The target is the ubiquitin receptor RAD23c-like protein of olive (Olea europaea subsp. europaea).

Target sequence: MKIFVKTLKGTHFEIEVKPEDKVVDVKKAIETSQGSDVYPAAQQMLMHQDKVLKDGTRLGENNVAENSFVVVMLKTVKVVCC

Starting antibody Fv, with heavy (HC) and light (LC) chains each numbered sequentially: VH: EVQLQESGPGLVKPSQSLSLTCTVTGYSITSGGNWNWLRQLPGNKLEWMGYIDSDGDIVYNPSLKRRISITRDTSKNQFFLQLNSVTTEDTATYYCARERTKGNVYLDYWGQGTSVTVSS VL: DIQMTQTTSSLSASLGDRVTISCRASQDIFKNLNWYQQKPDGTVKLLIYYAKSLYSGVPSRFSGSGSGTDYSLTISNLDQDDIATYFCQQDLEDPLTFGGGTKLEIK

Predicted structure:
């Protein structure tokens, strides 16, 4: 199924996923698609309907369906010391 | 009603392996949820150890990942904990618990707990 | 790892009292906070999930509050059955982590 990943800048991109996919693997797919320097999987937070999607759950368990919007943001930006 | 019960030896010698069984009744471990092991160390210190999910996928606490193994037998509706190379610091009460993953996430059914002492 | 801190390790209160148990996370956990009751016999039960939602069968005198890093459990009209240790637990990310517990005694 196709879903839309929205950024905090108001842009979006599409990814192909399955309802049985784990959230942790969707984060890896976003990293692969967008680059580890832009969306490192370990720093991603995904939200659907204003709730954080948990790594150990599946998209279908979170009511993510065809053409759903999922918001991506980064938890923290690690700054290499000055 | 979903029930979980831990079983296994209450005494284990240092350097040996600790092995526990969680027997689940009233719900199939393949029908959903994450099937967790936890332990309570001295001083009320609850530690999540890891889980096996309904598809057989496993996640471990990184602090234990070199020593821990979680497996299951779906025909008996059981899942298992093995902790290798134990020390006296592994003395704890061990719990198994179901983690609900549909909608909200929480540990809604717990076993009664089983005491394990690591001593020579 | 997200650390959960319950600074009060024990409380003593009277029947009918209202008590509040505090829990602090080392980072924002976005209300991904559960409360558990451990009875003296070791039995563990879920009370509150997602910071404020009452689990099925739990008396309404239990309530949860908080956001960000600061959360609390309130027990109103204390009853003898409330003698227990109360744990907060975050489920934002693995590893799941628990507070150190707050033991409630009735004097």
């Amino acid at each position: 199924m196709k879903i839309f990943v929205k950024t905090l800048k108001g842009t979006h991109f599409e990814i192909e996923v399955k309802p049985e996919d784990k959230v942790v693997d969707v984060k890896k797919a976003i990293e692969t698609s967008q680059g580890s320097d832009v969306y490192p999987a370990a720093q991603q937070m995904l939200m659907h309907q204003d709730k954080v999607l948990k790594d150990g759950t599946r998209l279908g368990e979170n009511n993510v369906a065809e053409n759903s919007f999922v918001v991506v943001m980064l938890k923290t930006v690690k700054v290499v010391c000055c | 009603e979903v029930q979980l019960q831990e079983s296994g030896p209450g005494l284990v010698k240092p350097s040996q392996s600790l092995s526990l069984t969680c027997t689940v009744t009233g719900y199939s471990i393949t029908s959903g949820g994450n099937w967790n092991w936890l332990r309570q160390l001295p001083g009320n210190k609850l530690e999540w150890m890891g889980y096996i999910d309904s598809d057989g996928d496993i996640v471990y606490n990184p602090s234990l990942k070199r020593r821990i193994s979680i497996t299951r037998d779906t025909s008996k509706n059981q899942f298992f904990l093995q902790l290798n190379s134990v020390t006296t610091e592994d003395t704890a009460t061990y719990y198994c618990a179901r983690e609900r993953t549909k909608g909200n996430v929480y540990l809604d059914y717990w076993g009664q707990g089983t005491s394990v002492t690591v001593s020579s | 790892d997200i650390q959960m801190t319950q600074t009060t390790s024990s409380l003593s209160a009277s029947l009918g009292d209202r008590v509040t148990i505090s829990c602090r996370a080392s980072q924002d956990i976005f209300k991904n906070l559960n409360w558990y009751q451990q009875k003296p016999d070791g039995t563990v039960k879920l009370l509150i999930y997602y910071a404020k939602s009452l689990y099925s069968g739990v008396p309404s005198r239990f309530s949860g509050s908080g956001s960000g890093t600061d959360y609390s459990l309130t027990i109103s009209n204390l009853d003898q059955d409330d003698i227990a240790t109360y744990f907060c637990q975050q489920d934002l990310e693995d590893p799941l982590t628990f507070g150190g517990g707050t033991k409630l005694e009735i004097k």

All structures and effects on binding are a prediction model's estimates, presumably reasonable but not measured.

## Candidate 1

The substitution LC Y50→G ranks far below the starting design, which remains the current lead. In CDR-L2, the tyrosine rests against target K51; with glycine, the antibody cannot be placed reliably. An aromatic ring suits the hydrocarbon stem of a lysine, and losing that support probably explains the drop.

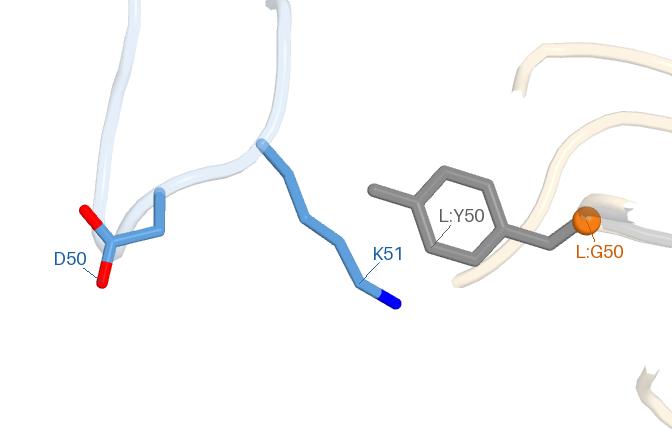
LC Y50→G, overlaid on the lead's pose, with the old side chain gray, the new residue orange and target D50 and K51 blue. These views use one predicted model apiece and draw its polar contacts as dashes; the description keeps to bonds found in a majority of the models.

## Candidate 2

HC Y51→G is predicted to bind far worse. This CDR-H2 tyrosine only grazes target G56, yet no dependable binding mode remains without it. So slight a contact does not explain the loss; the ring may instead brace the antibody's own loops.

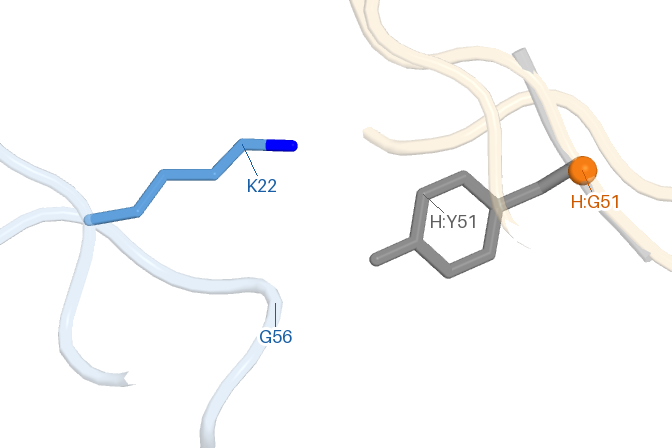
HC Y51→G, overlaid on the lead's pose near target K22 and G56.

## Candidate 3

Together, HC D53→E, LC F30→V and LC L92→W are strongly disfavored by the calculation. In the lead, HC D53 forms salt bridges with target K22 and R58, while LC F30 and L92 cover target M45 and V52, respectively. The variant has no well-defined placement. Charge and hydrophobic character are broadly conserved, so altered size may be responsible.

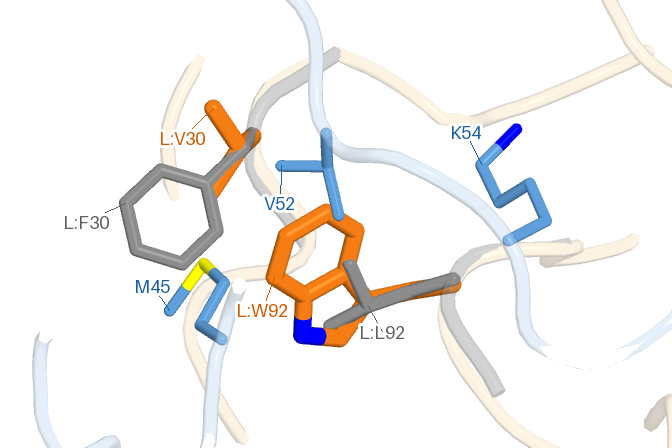
LC L92→W and F30→V, overlaid on the lead's pose near target M45, V52 and K54.

## Candidate 4

With HC V105→T, predicted affinity is higher. The CDR-H3 valine only brushes target K54 and T57, whereas threonine lies against K54 and hydrogen-bonds to it. LC F30 also gains contact with target V52. Threonine keeps valine's branched shape but exchanges a methyl for a hydroxyl, plausibly a better neighbor for a charged amine. This candidate becomes the current lead.

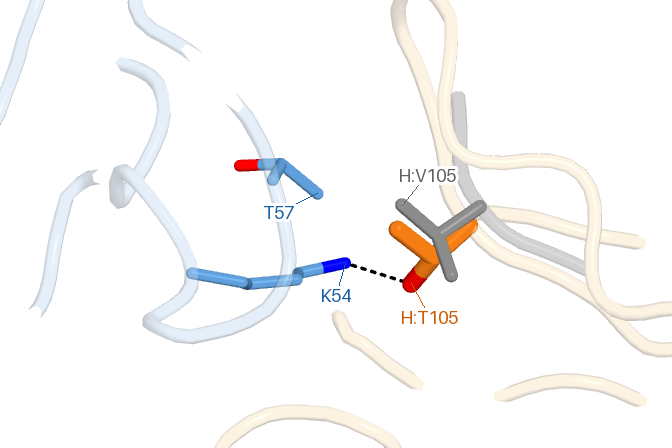
HC V105→T beside target K54 and T57.

## Candidate 5

Combining HC T101→V, LC F30→N and LC D91→R ranks far lower. The substitutions remove a hydroxyl that bonds to target E61, take the ring away from target M45 and V52, and reverse a charge paired with target K54. Any of these could explain why the modelled complex becomes uncertain.

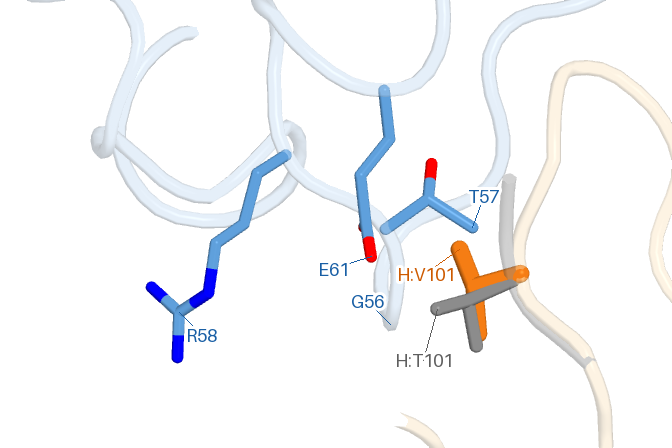
HC T101→V, overlaid on the lead's pose near target G56, T57, R58 and E61.

## Candidate 6

HC Y51→V, HC G103→L and LC L92→I give much lower predicted affinity. In the lead, HC G103 makes a backbone-to-backbone hydrogen bond with target E61, and leucine might disturb the loop shape this requires. However, the side chains beside target G56 and V52 also change, and there is no reliable structure to consult.

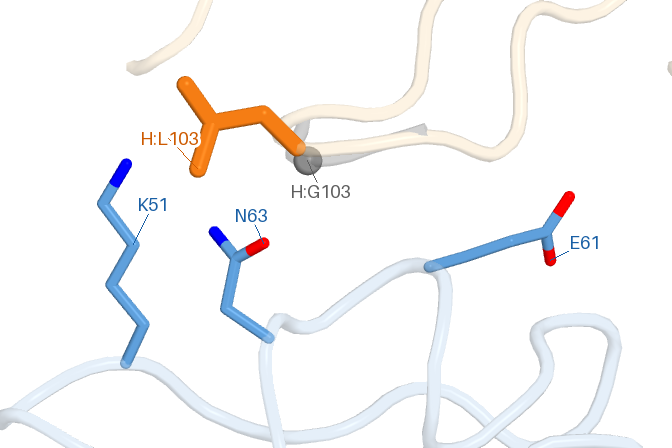
HC G103→L, overlaid on the lead's pose near target K51, E61 and N63.

## Candidate 7

A candidate carrying HC K102→L, HC N104→P and LC F30→H ranks far lower, with its position on the target unresolved. HC K102 has little contact with target E61 to lose. Proline, however, removes the side chain that bonds to target K51 and constrains CDR-H3, while histidine offers target M45 and V52 a more polar ring. Their effects cannot be separated.

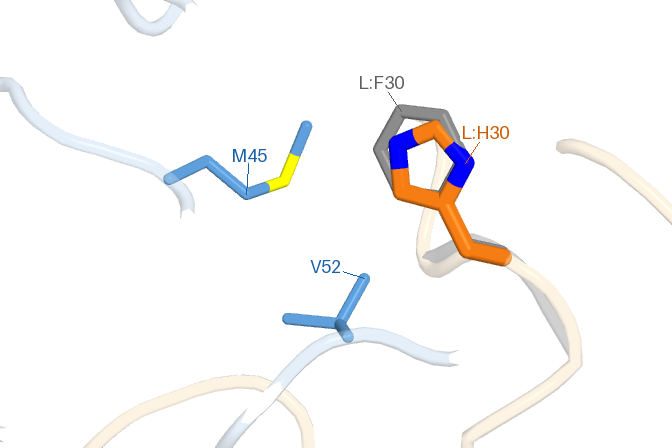
LC F30→H, overlaid on the lead's pose near target M45 and V52.

## Candidate 8

The adjacent substitutions HC T101→S, K102→T and G103→N are heavily disfavored. All three original residues meet target E61, with HC T101 and G103 supplying hydrogen bonds. The replacements are polar, yet no convincing complex emerges, suggesting that loop geometry matters as well as hydrogen-bonding capacity.

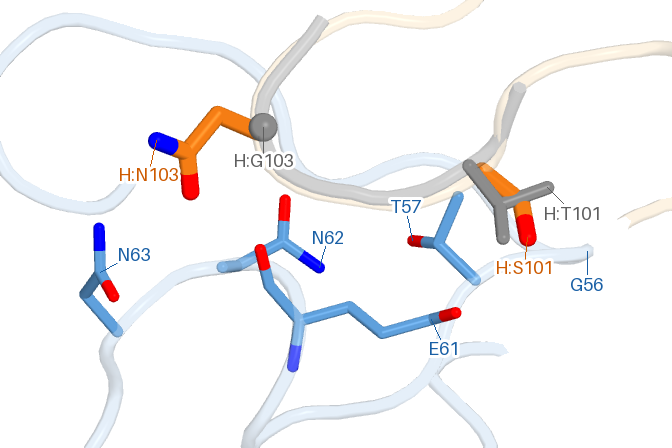
HC G103→N and T101→S, overlaid on the lead's pose near target T57, E61 and N62.

## Candidate 9

With HC G33→Y, N104→D and T105→V, the antibody is predicted to bind far worse. Tyrosine adds bulk where glycine has no steady target contact, aspartate replaces the amide bonded to target K51, and valine gives up the hydroxyl bonded to target K54. The reversion probably contributes, given candidate 4, but the variant's placement is too uncertain to reveal more.

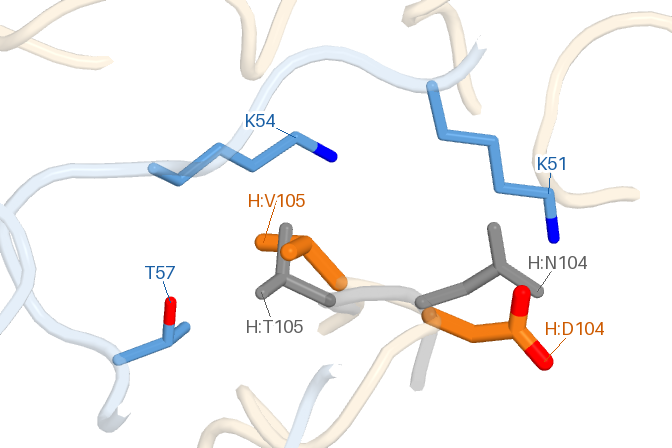
HC T105→V and N104→D, overlaid on the lead's pose near target K51, K54 and T57.

## Candidate 10

HC G103→A, LC Y50→P and LC L92→V together rank far below the current lead, and yield no trustworthy complex. They add a methyl at the backbone contact with target E61, remove the ring against target K51 and shorten the side chain on target V52. Candidate 1 suggests that losing the ring could be enough.

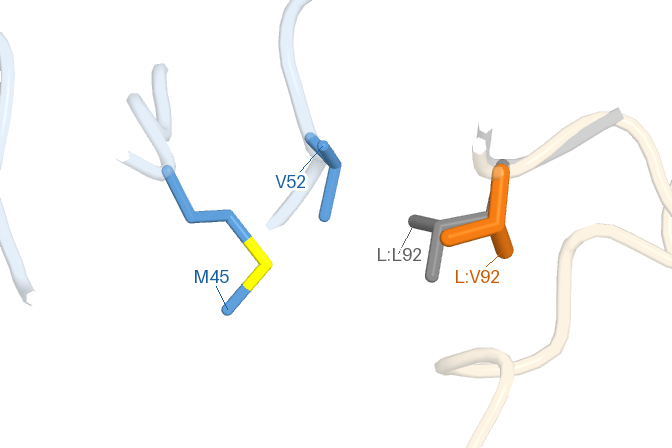
LC L92→V, overlaid on the lead's pose near target M45 and V52.

## Candidate 11

LC N32→D lowers predicted affinity. The CDR-L1 asparagine lies along target K54 and hydrogen-bonds to it. Aspartate might be expected to form a salt bridge there, but it merely skims target V52. Instead, HC E99 pairs with the lysine, and the hydrogen bonds from HC T105 to target K54 and from HC N34 to target G56 disappear. The added charge appears to rearrange a whole polar network.

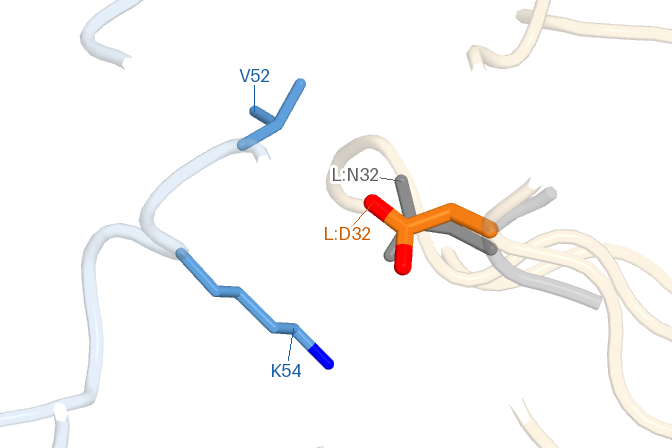
LC N32→D beside target V52 and K54.

## Candidate 12

For HC T101→H, HC T105→E and LC F30→M, predicted affinity is far lower. Larger side chains replace the threonines bonded to target E61 and K54, and a flexible chain replaces the ring over target M45 and V52. Crowding is one possible cause, though the model settles on no clear arrangement.

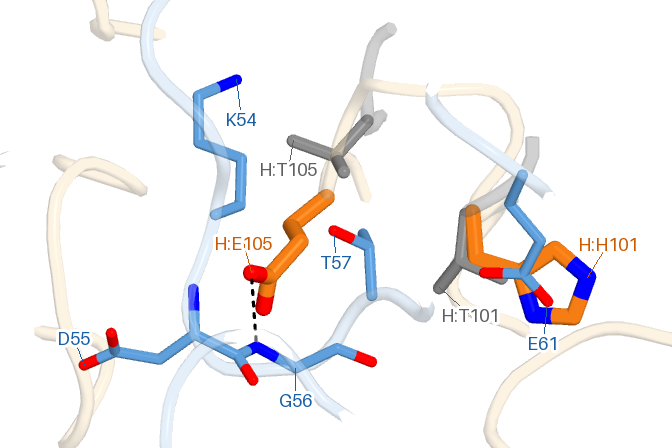
HC T105→E and T101→H near target K54, T57 and E61.

## Candidate 13

On its own, HC N104→D is favored by the calculation and is carried forward. The hydrogen bond to target K51 becomes a salt bridge. Aspartate is nearly the same size as asparagine, so it probably adds attraction without disturbing the fit. Candidate 9 contains the same substitution, which shows how a combination can conceal a useful change.

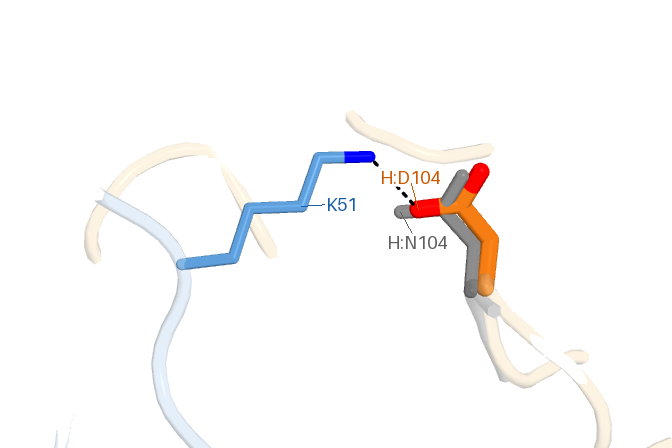
HC N104→D beside target K51.

## Candidate 14

The combination of HC N34→F, HC D55→W and LC D91→N ranks higher and becomes the current lead. In CDR-H1, phenylalanine trades a hydrogen bond to the target G56 backbone for close contact with G56 and T57. In CDR-H2, tryptophan gives up a salt bridge to target R58 and lies against both it and target E20. LC N91 retains only a glancing contact with target K54 in place of a salt bridge.

Nearby, HC D57 now pairs with target R58 and meets target K22. HC D53 loses its bridge to that lysine, and HC T101 and T105 lose their packing against target T57 and K54, respectively. Broad aromatic contacts may outweigh these losses, but no single substitution can be credited.

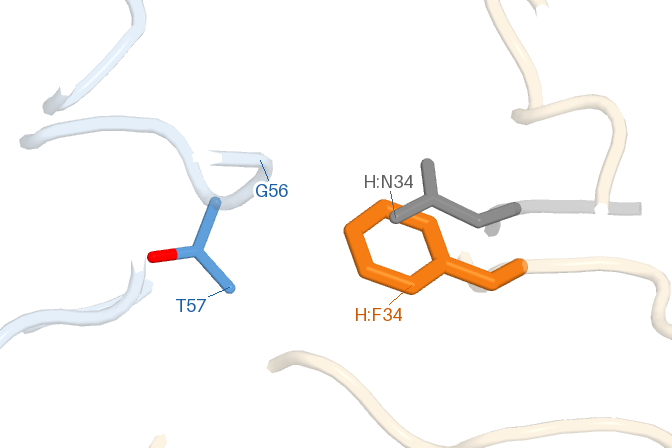
HC N34→F beside target G56 and T57.

## Candidate 15

LC L92→E is predicted to bind much worse. Leucine in CDR-L3 sits snugly against target V52, whereas glutamate scarcely reaches target M45 and V52. A carboxylate is costly to remove from water, and this nonpolar patch presumably offers little in return.

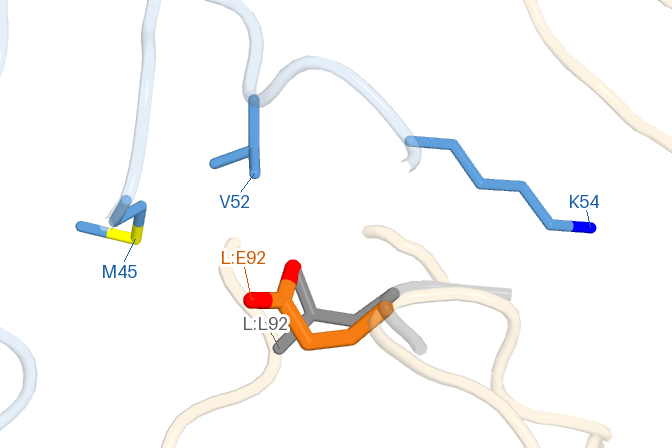
LC L92→E near target M45, V52 and K54.

## Candidate 16

HC D53→Q, LC F30→M and LC N32→W rank far lower as a set, leaving the binding mode undetermined. They neutralize a partner of target R58, remove the ring on target M45 and V52, and put a bulky indole where an amide bonds to target K54. Each is a plausible contributor.

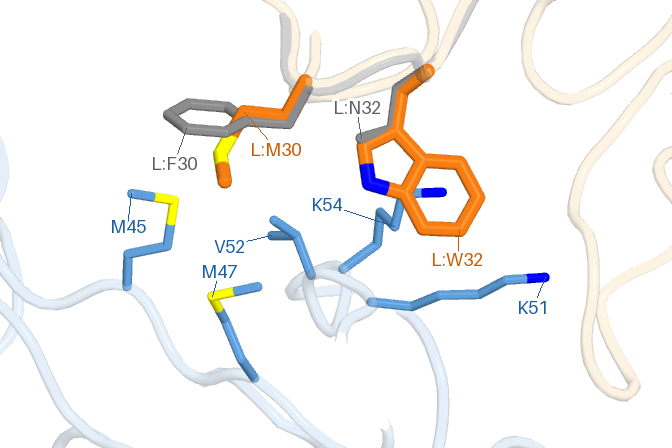
LC N32→W and F30→M, overlaid on the lead's pose near target M45, V52 and K54.

## The resulting design

Candidate 14 is the best overall, ranking far above the start with a confidently predicted interface. It carries HC N34→F, D55→W, N104→D and V105→T, together with LC D91→N.

Final sequence: VH: EVQLQESGPGLVKPSQSLSLTCTVTGYSITSGGFWNWLRQLPGNKLEWMGYIDSWGDIVYNPSLKRRISITRDTSKNQFFLQLNSVTTEDTATYYCARERTKGDTYLDYWGQGTSVTVSS VL: DIQMTQTTSSLSASLGDRVTISCRASQDIFKNLNWYQQKPDGTVKLLIYYAKSLYSGVPSRFSGSGSGTDYSLTISNLDQDDIATYFCQQNLEDPLTFGGGTKLEIK

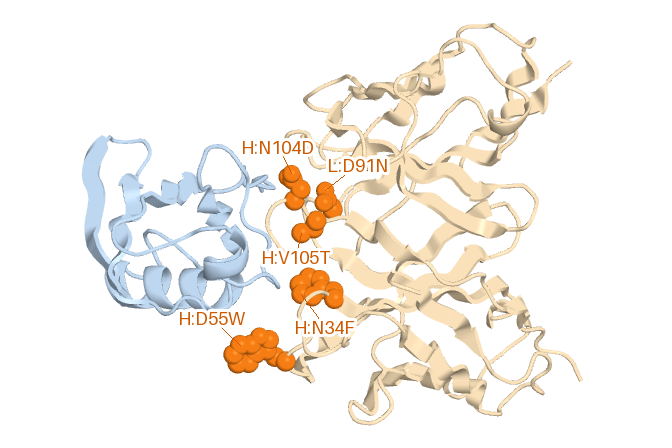
The final complex, with the target pale blue, the antibody pale orange and substituted side chains as orange spheres.

The predictions favor well-placed acids opposite the target's basic residues: HC D53 and D57 at target R58, HC D57 also at target K22, HC D104 at target K51, and LC E93 at target K75. Around target K54, they prefer neutral polar side chains at LC N32 and HC T105, although the threonine is not among the final model's main contacts.

They also favor aromatic or hydrophobic cover: LC F30 and L92 over the target's M45 and V52 patch, LC Y50 against target K51, and, tested only within a combination, HC F34 on target G56 and T57 and HC W55 on target E20 and R58. HC T101 and G103 hold target E61 through hydrogen bonds.

The changes to avoid, by these predictions, are glycine at LC 50 or HC 51, aspartate at LC 32 and glutamate at LC 92. Replacing HC D53, T101 or G103, or LC F30, also looks risky, although that evidence comes only from combined substitutions.